Reading mutations at the interface of a minibinder and a pike-perch protein

The surface this binder covers is a stretch of largely hydrophobic strands, bordered by loops and a short helix that carry aromatic and charged side chains. It belongs to an endonuclease/exonuclease/phosphatase domain-containing protein from Sander lucioperca. The binder is a helical minibinder of 79 residues. Every structure here is computed, and every verdict on binding is drawn from those models, with nothing measured.

Target sequence: MWPGTKIADGTRFVRVQLVYKDDKGRVLIIDCEYNDCSLRILNIYAPNVDTERKIFFKSLHKWYSGNMLFFGDFNVAQTPNDLSMNNIFKGDVSRNELKELMRKNNLCDVWRTTYPKQRTFSRRQMVLQVLKQSRIDLCLVST

Starting binder: SLLEIFLELFEAFMKVMEDSGVDEPSVRSLLSFFKSVAFSRFFDDPEFFSELSKLLREEAKEFKKKKKKKKKKKKKKKK

Modelled complex:
Amino acid sequence: MWPGTKIADGTRFVRVQLVYKDDKGRVLIIDCEYNDCSLRILNIYAPNVDTERKIFFKSLHKWYSGNMLFFGDFNVAQTPNDLSMNNIFKGDVSRNELKELMRKNNLCDVWRTTYPKQRTFSRRQMVLQVLKQSRIDLCLVST
Amino acid sequence: SLLEIFLELFEAFMKVMEDSGVDEPSVRSLLSFFKSVAFSRFFDDPEFFSELSKLLREEAKEFKKKKKKKKKKKKKKKK
Repeated sequence: MWPGTKIADGTRFVRVQLVYKDDKGRVLIIDCEYNDCSLRILNIYAPNVDTERKIFFKSLHKWYSGNMLFFGDFNVAQTPNDLSMNNIFKGDVSRNELKELMRKNNLCDVWRTTYPKQRTFSRRQMVLQVLKQSRIDLCLVST
Repeated sequence: SLLEIFLELFEAFMKVMEDSGVDEPSVRSLLSFFKSVAFSRFFDDPEFFSELSKLLREEAKEFKKKKKKKKKKKKKKKK
């Protein structure tokens, strides 16, 4: 990635152009070419308050493009299987909005599609000396 | 491979930020995601975790160096 690494010799993401970047690092959008196809890629860092996160997800519909990749911290678990057994699956007003974003943009969750039943977690928290885990970092791709 | 795709994606975003103005919130968001991916893969693919973690540590060091250089240049230009 940086100068001097073996892996950073080249990239298949070419003609990378900045489309949009917000001031808080919550959205960073590029357009590029990958395998001769146009692709819009969004790096997401959703708010940690669920009412703000709902509005945030609603705001993402305007960036729709035919071939899309979203990745980042969506800050909400989609299903009980995305939480450790000791972590309660609570209501979250943003969850249906994320589902609607995925539906309207024809996105699927790559990790869940690849591992339909596996409990895999991207975040660990110690809450009152109890380890709680969740999968809230997602990679969503056009179907 | 999945590791190659993630590293190429990380590189593409870092290049865009270097070209258009690196800011700390965007870099933190990007690094946080790739660190979380490395963690989630640790039990399934320890080599993926080790390699990605190593590259992310080097990236963080280089970012801090570039940020210090830019602050130093700004102070000189304002004099």

Mutations always refer to the binder, and each trial is compared with the running best, initially the starting design.

The first trial is L9Y. In the first helix, L9 packs against target F13, I41 and F71. Taken on its own, L9Y appears to disfavor binding in the prediction, and it is dropped. The variant has no reliable pose, but a bulky ring with a polar hydroxyl plausibly suits this greasy spot less well than leucine.

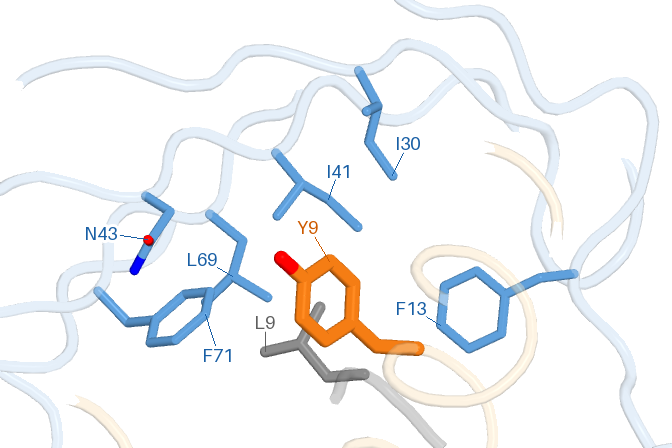
L9Y near target F13, I41 and F71, with the old side chain gray, the new one orange and target residues blue. These views use one predicted model apiece and draw its polar contacts as dashes; a bond that most other predictions lack is treated as absent in the text.

Next come L7K and L30V. L7 touches target I7, while L30, in the second helix, touches target F71. It would seem that the pair leaves predicted affinity about where it was, so the running best stands. The model cannot place this variant with confidence, leaving no contacts to explain the result.

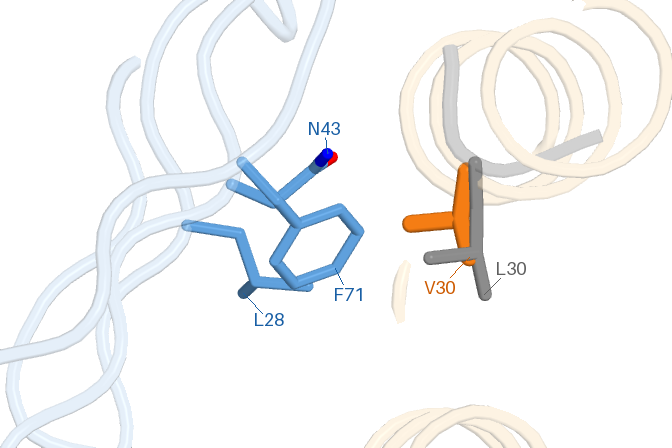
L30V with target L28, N43 and F71.

F39K and S40V change neighbors in the second helix. F39 lies against target F121, S122 and R124, and S40 only grazes target T120 and F121. The modelled variant looks like a better binder than the running best, and replaces it. The binder shifts, K39 finds no lasting partner, and binder R41 leaves target W111. V40 now packs against target W111, T120 and S122. That nonpolar contact may be the gain, though the two mutations are not tested apart.

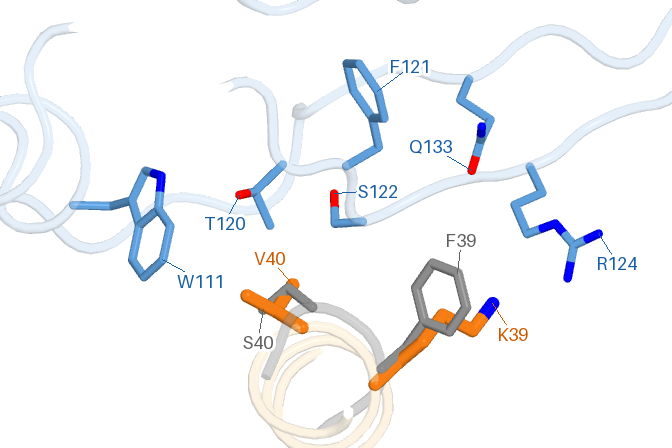
S40V and F39K with target W111, T120, F121, S122 and R124.

The next trial combines L7V and L9F. L7 now has no stable contact, while L9 still meets target F13, I41 and F71. If these mutations were made, predicted binding would probably be severely compromised, so both are discarded. No trustworthy pose emerges. Together with L9Y, this hints that an aromatic ring fits poorly at position 9, although L7V may contribute.

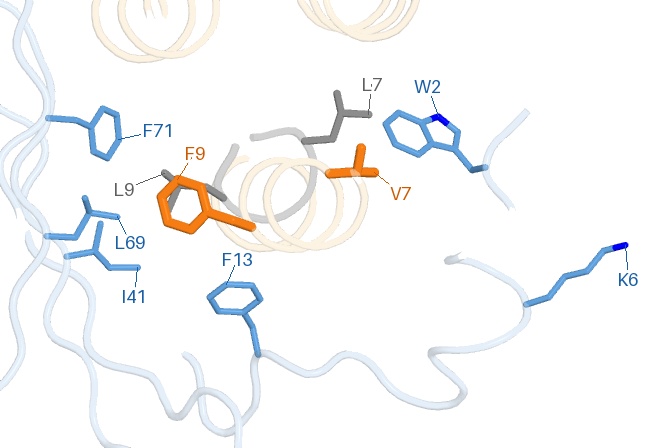
L9F and L7V with target W2, K6, F13, I41, L69 and F71.

F13M and V16I both lie in the first helix. Binder F13 spans target L28, I30, I41, N43 and F71, and binder V16 meets target V16, L18 and I30. Taken together, the two appear to disfavor binding in the model, and neither is kept. I16 retains the same partners, but M13 no longer reaches target I41 or N43. The pose moves, and binder S36 loses its hydrogen bond to target D137. A flexible methionine probably covers this patch less fully than a broad ring.

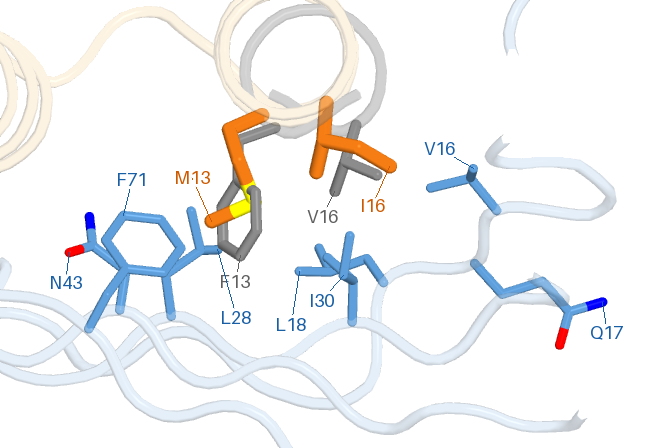
F13M and V16I with target V16, L18, L28, I30, N43 and F71.

E8D is tried with E51R. E8 packs against target T11 and F13, and holds target R12 through a salt bridge and a hydrogen bond to its backbone. E51, in the third helix, touches target W2. It would seem that the pair leaves computed affinity roughly unchanged, and the running best stays. D8 preserves the salt bridge, suggesting that either acid can serve. R51 has no firm contact, but in the shifted pose binder F6 and F42 reach target C139 and W111 respectively, perhaps offsetting that loss.

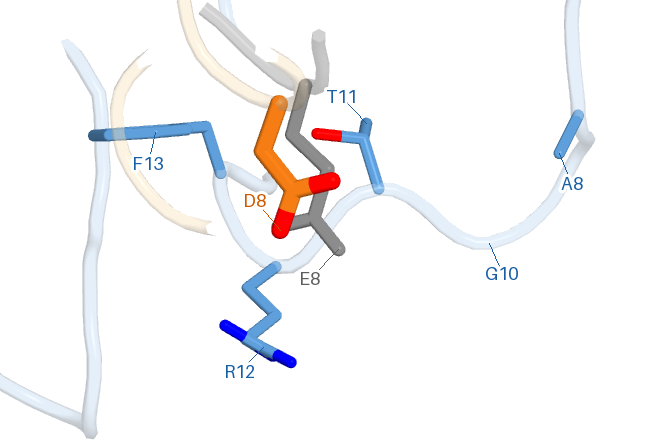
E8D with target T11, R12 and F13.

L9A shortens the leucine that rests on target F13, I41 and F71. The L9A variant is predicted to be a much worse binder than the running best, and is set aside. Its pose is uncertain, but a methyl group would likely leave a gap. With both larger and smaller replacements faring poorly, this site seems to need leucine's size and shape.

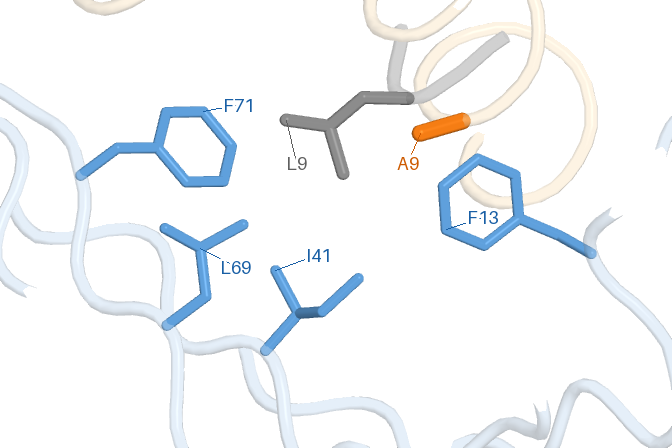
L9A with target F13, I41, L69 and F71.

I5F alters a first-helix residue that touches target R12 and F13. If I5F were made, binding would probably be improved, according to the model, and it joins the running best. F5 keeps target F13 and trades R12 for target Y34 and L69, while the shifted pose brings binder A12 onto target F13. The larger ring likely reaches hydrophobic surface that isoleucine could not.

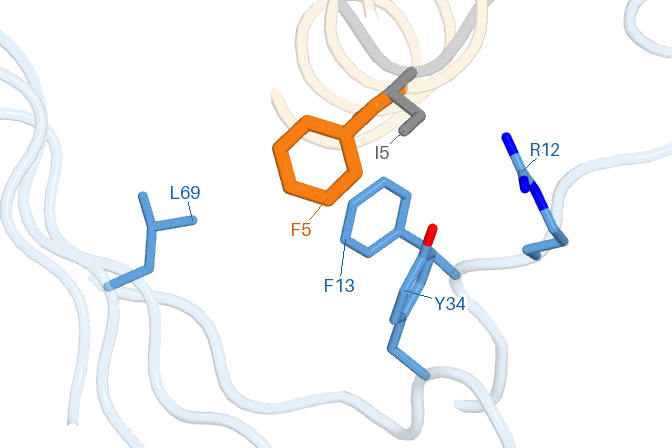
I5F with target R12, F13, Y34 and L69.

S20N and S29I follow. S20, in the first helix, just brushes target L18 and K21. S29, in the second, hydrogen bonds to the backbone of target G25 and touches target Y45. Taken as a pair, they appear to favor binding in the prediction, and both are carried forward. N20 settles against target L18. I29 packs along target G25 to L28, N43 and Y45, with a backbone hydrogen bond to N43. As the binder moves, its F6 gains target F71 while its L9 and F13 lose it. Broader packing may outweigh the lost serine bond, but the credit cannot be divided.

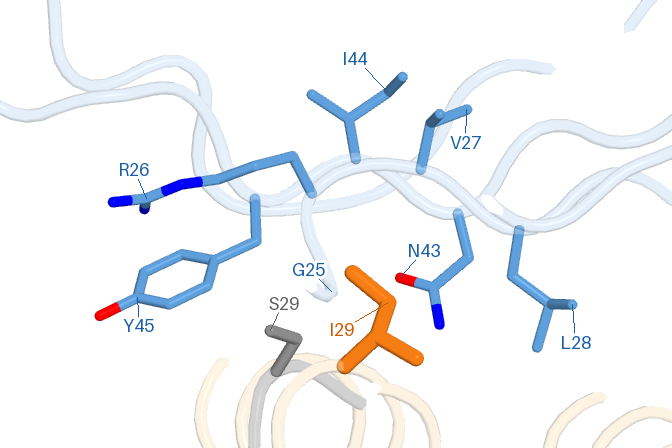
S29I with target G25 to L28, N43 and Y45.

F13I comes with E59Y. Binder F13 currently covers target L28, I30, I41 and N43, and third-helix E59 touches target N67. It would seem that these mutations leave predicted affinity far lower, and they are dropped. I13 scarcely reaches target L28 and I30, Y59 has no steady partner, and several contacts elsewhere vanish as the pose changes. As with methionine, losing the ring at position 13 is a likely cause, though neither trial isolates it.

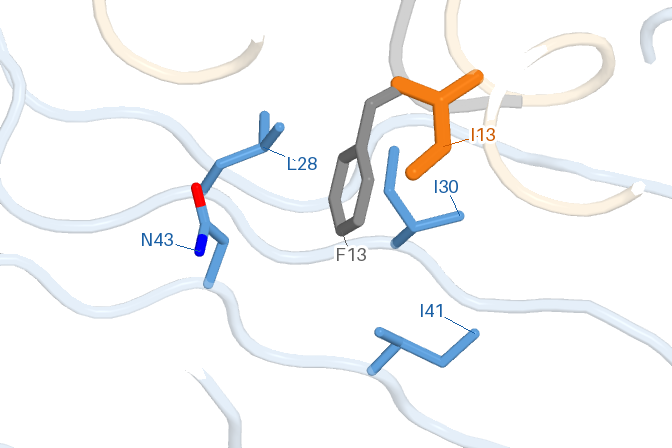
F13I with target L28, I30, I41 and N43.

L56E changes a third-helix leucine that lies against target Y34 and V141. The modelled L56E variant looks like a far worse binder than the running best, and is not kept. E56 makes no stable contact, and the binder repositions, gaining some contacts and losing others. Burying a charge against nonpolar side chains is costly, which probably explains the drop.

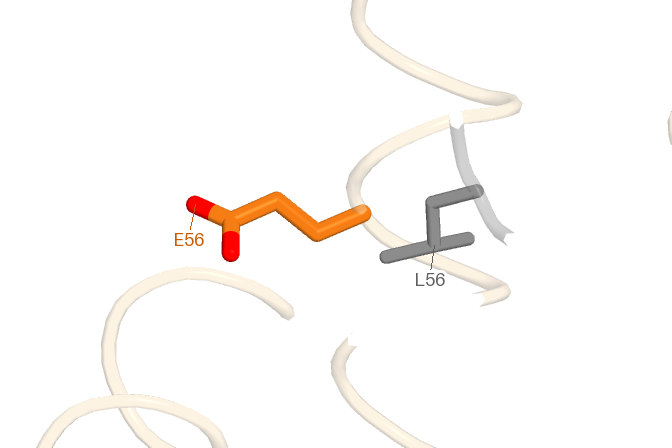
L56E, with the old binder laid onto the new pose and no target residue near enough to draw.

D45N and F48W are tried together. D45, in the loop before the third helix, packs against and hydrogen bonds to target Y115. F48, in that helix, sits on target V110, W111 and C139. If both were made, predicted binding would probably be badly compromised, so the running best stands. Neither new residue holds a contact, and the altered pose also loses a salt bridge between binder K39 and target D137. Tryptophan may be too bulky, or asparagine a poorer hydrogen bond acceptor, or both.

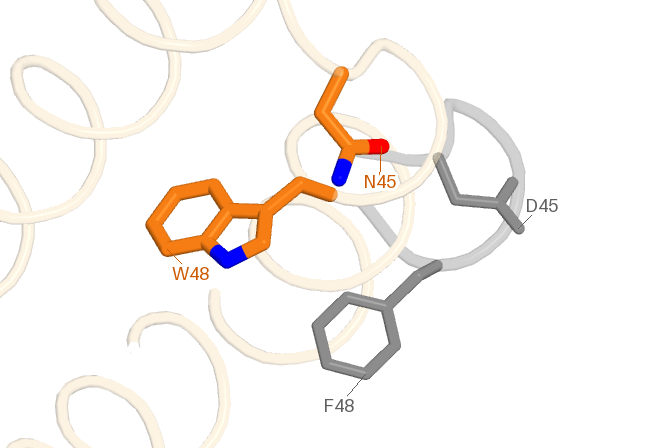
F48W and D45N, with the old binder laid onto the new pose and no target residue near enough to draw.

F33S and R41F both fall in the second helix. F33 packs against target N43 and F71, whereas R41 has no consistent partner. Taken together, they appear to favor binding in the model, and become part of the running best. S33 hydrogen bonds to target N43, and F41 packs against target V110, W111 and C139. The pose adjusts, returning binder F13 to target F71 but breaking the salt bridge from binder D23 to target K21. Each new side chain seems matched to its surroundings, one polar and one hydrophobic, so either could contribute.

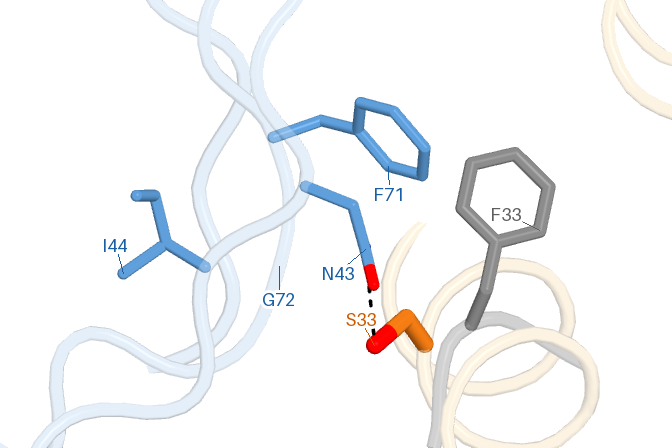
F33S with target N43, I44, F71 and G72.

E59K and E62K reverse two charges in the third helix, where neither glutamate now has a regular target contact. It would seem that they leave computed affinity about where it was, and they are not adopted. The lysines also stay clear of the target, which likely explains the indifference, although binder E11 slips off target I7.

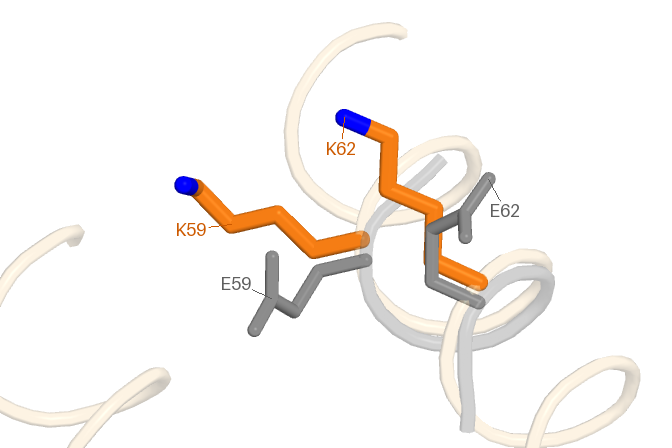
E59K and E62K, with no target residue near enough to draw.

F34M is paired with F43L. F34, in the second helix, touches target F71, and loop residue F43 lies against target W111, Y115, Q118 and T120. The variant is predicted to be a much worse binder than the running best, and is discarded. M34 still meets target F71, but L43 keeps none of the ring's contacts. That loss is the likelier cause, and new contacts around target F71 and G72 evidently fail to make up for it.

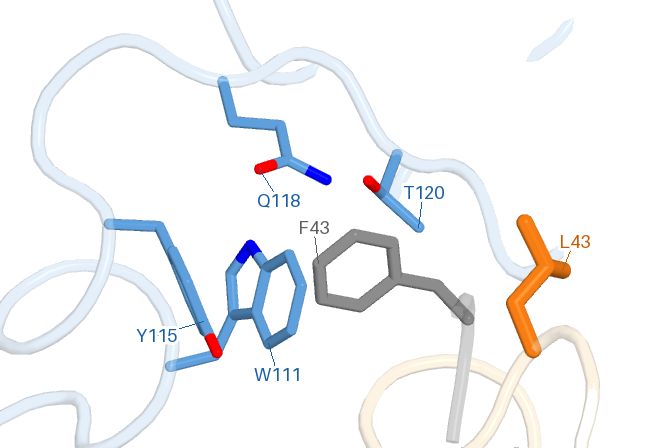
F43L with target W111, Y115, Q118 and T120.

F41Y adds a hydroxyl to the ring that rests on target V110, W111 and C139. If F41Y were made, modelled binding would probably be compromised, so phenylalanine stays. Y41 gains a hydrogen bond to the backbone of target W111 and still packs against W111 and C139, but loses V110. The bond may not repay the lost packing and the cost of stripping water from the hydroxyl.

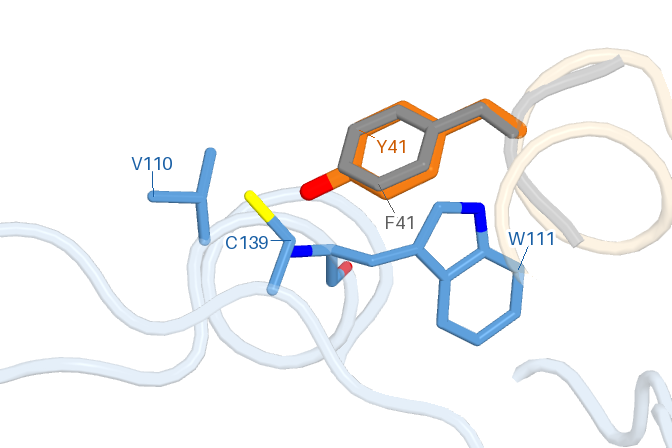
F41Y with target V110, W111 and C139.

The best design overall carries I5F, S20N, S29I, F33S, F39K, S40V and R41F. It is predicted to bind far better than the starting design, and its interface is modelled with confidence.

Final binder: SLLEFFLELFEAFMKVMEDNGVDEPSVRILLSSFKSVAKVFFFDDPEFFSELSKLLREEAKEFKKKKKKKKKKKKKKKK

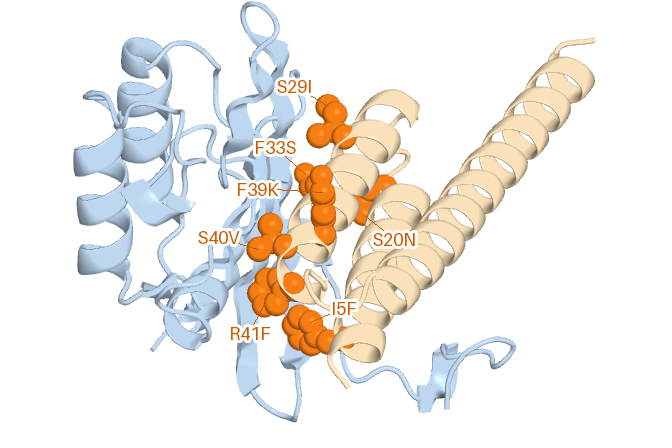
The final complex, with the target pale blue, the binder pale orange and side chains that differ from the start as orange spheres.

Against this target, the predictions favor well-fitted hydrophobic side chains in two regions. On the strands, they favor binder F5 against target F13, Y34 and L69, leucine at position 9 beside target F13 and I41, and phenylalanine at position 13 over target L28, I30 and F71. Around target W111, they favor binder V40, F41 and F43. Binder I29 near target Y45, S33 bonded to target N43, and an acid at position 8 facing target R12 complete the picture, although much of this evidence comes from paired mutations.

The predictions argue against alanine or an aromatic at binder position 9, a negative charge in place of L56, and tyrosine at position 41. Less certainly, they discourage giving up the rings at 13 and 43, or disturbing D45 and F48. Reversing the charges at 59 and 62, away from the target, is expected to change little.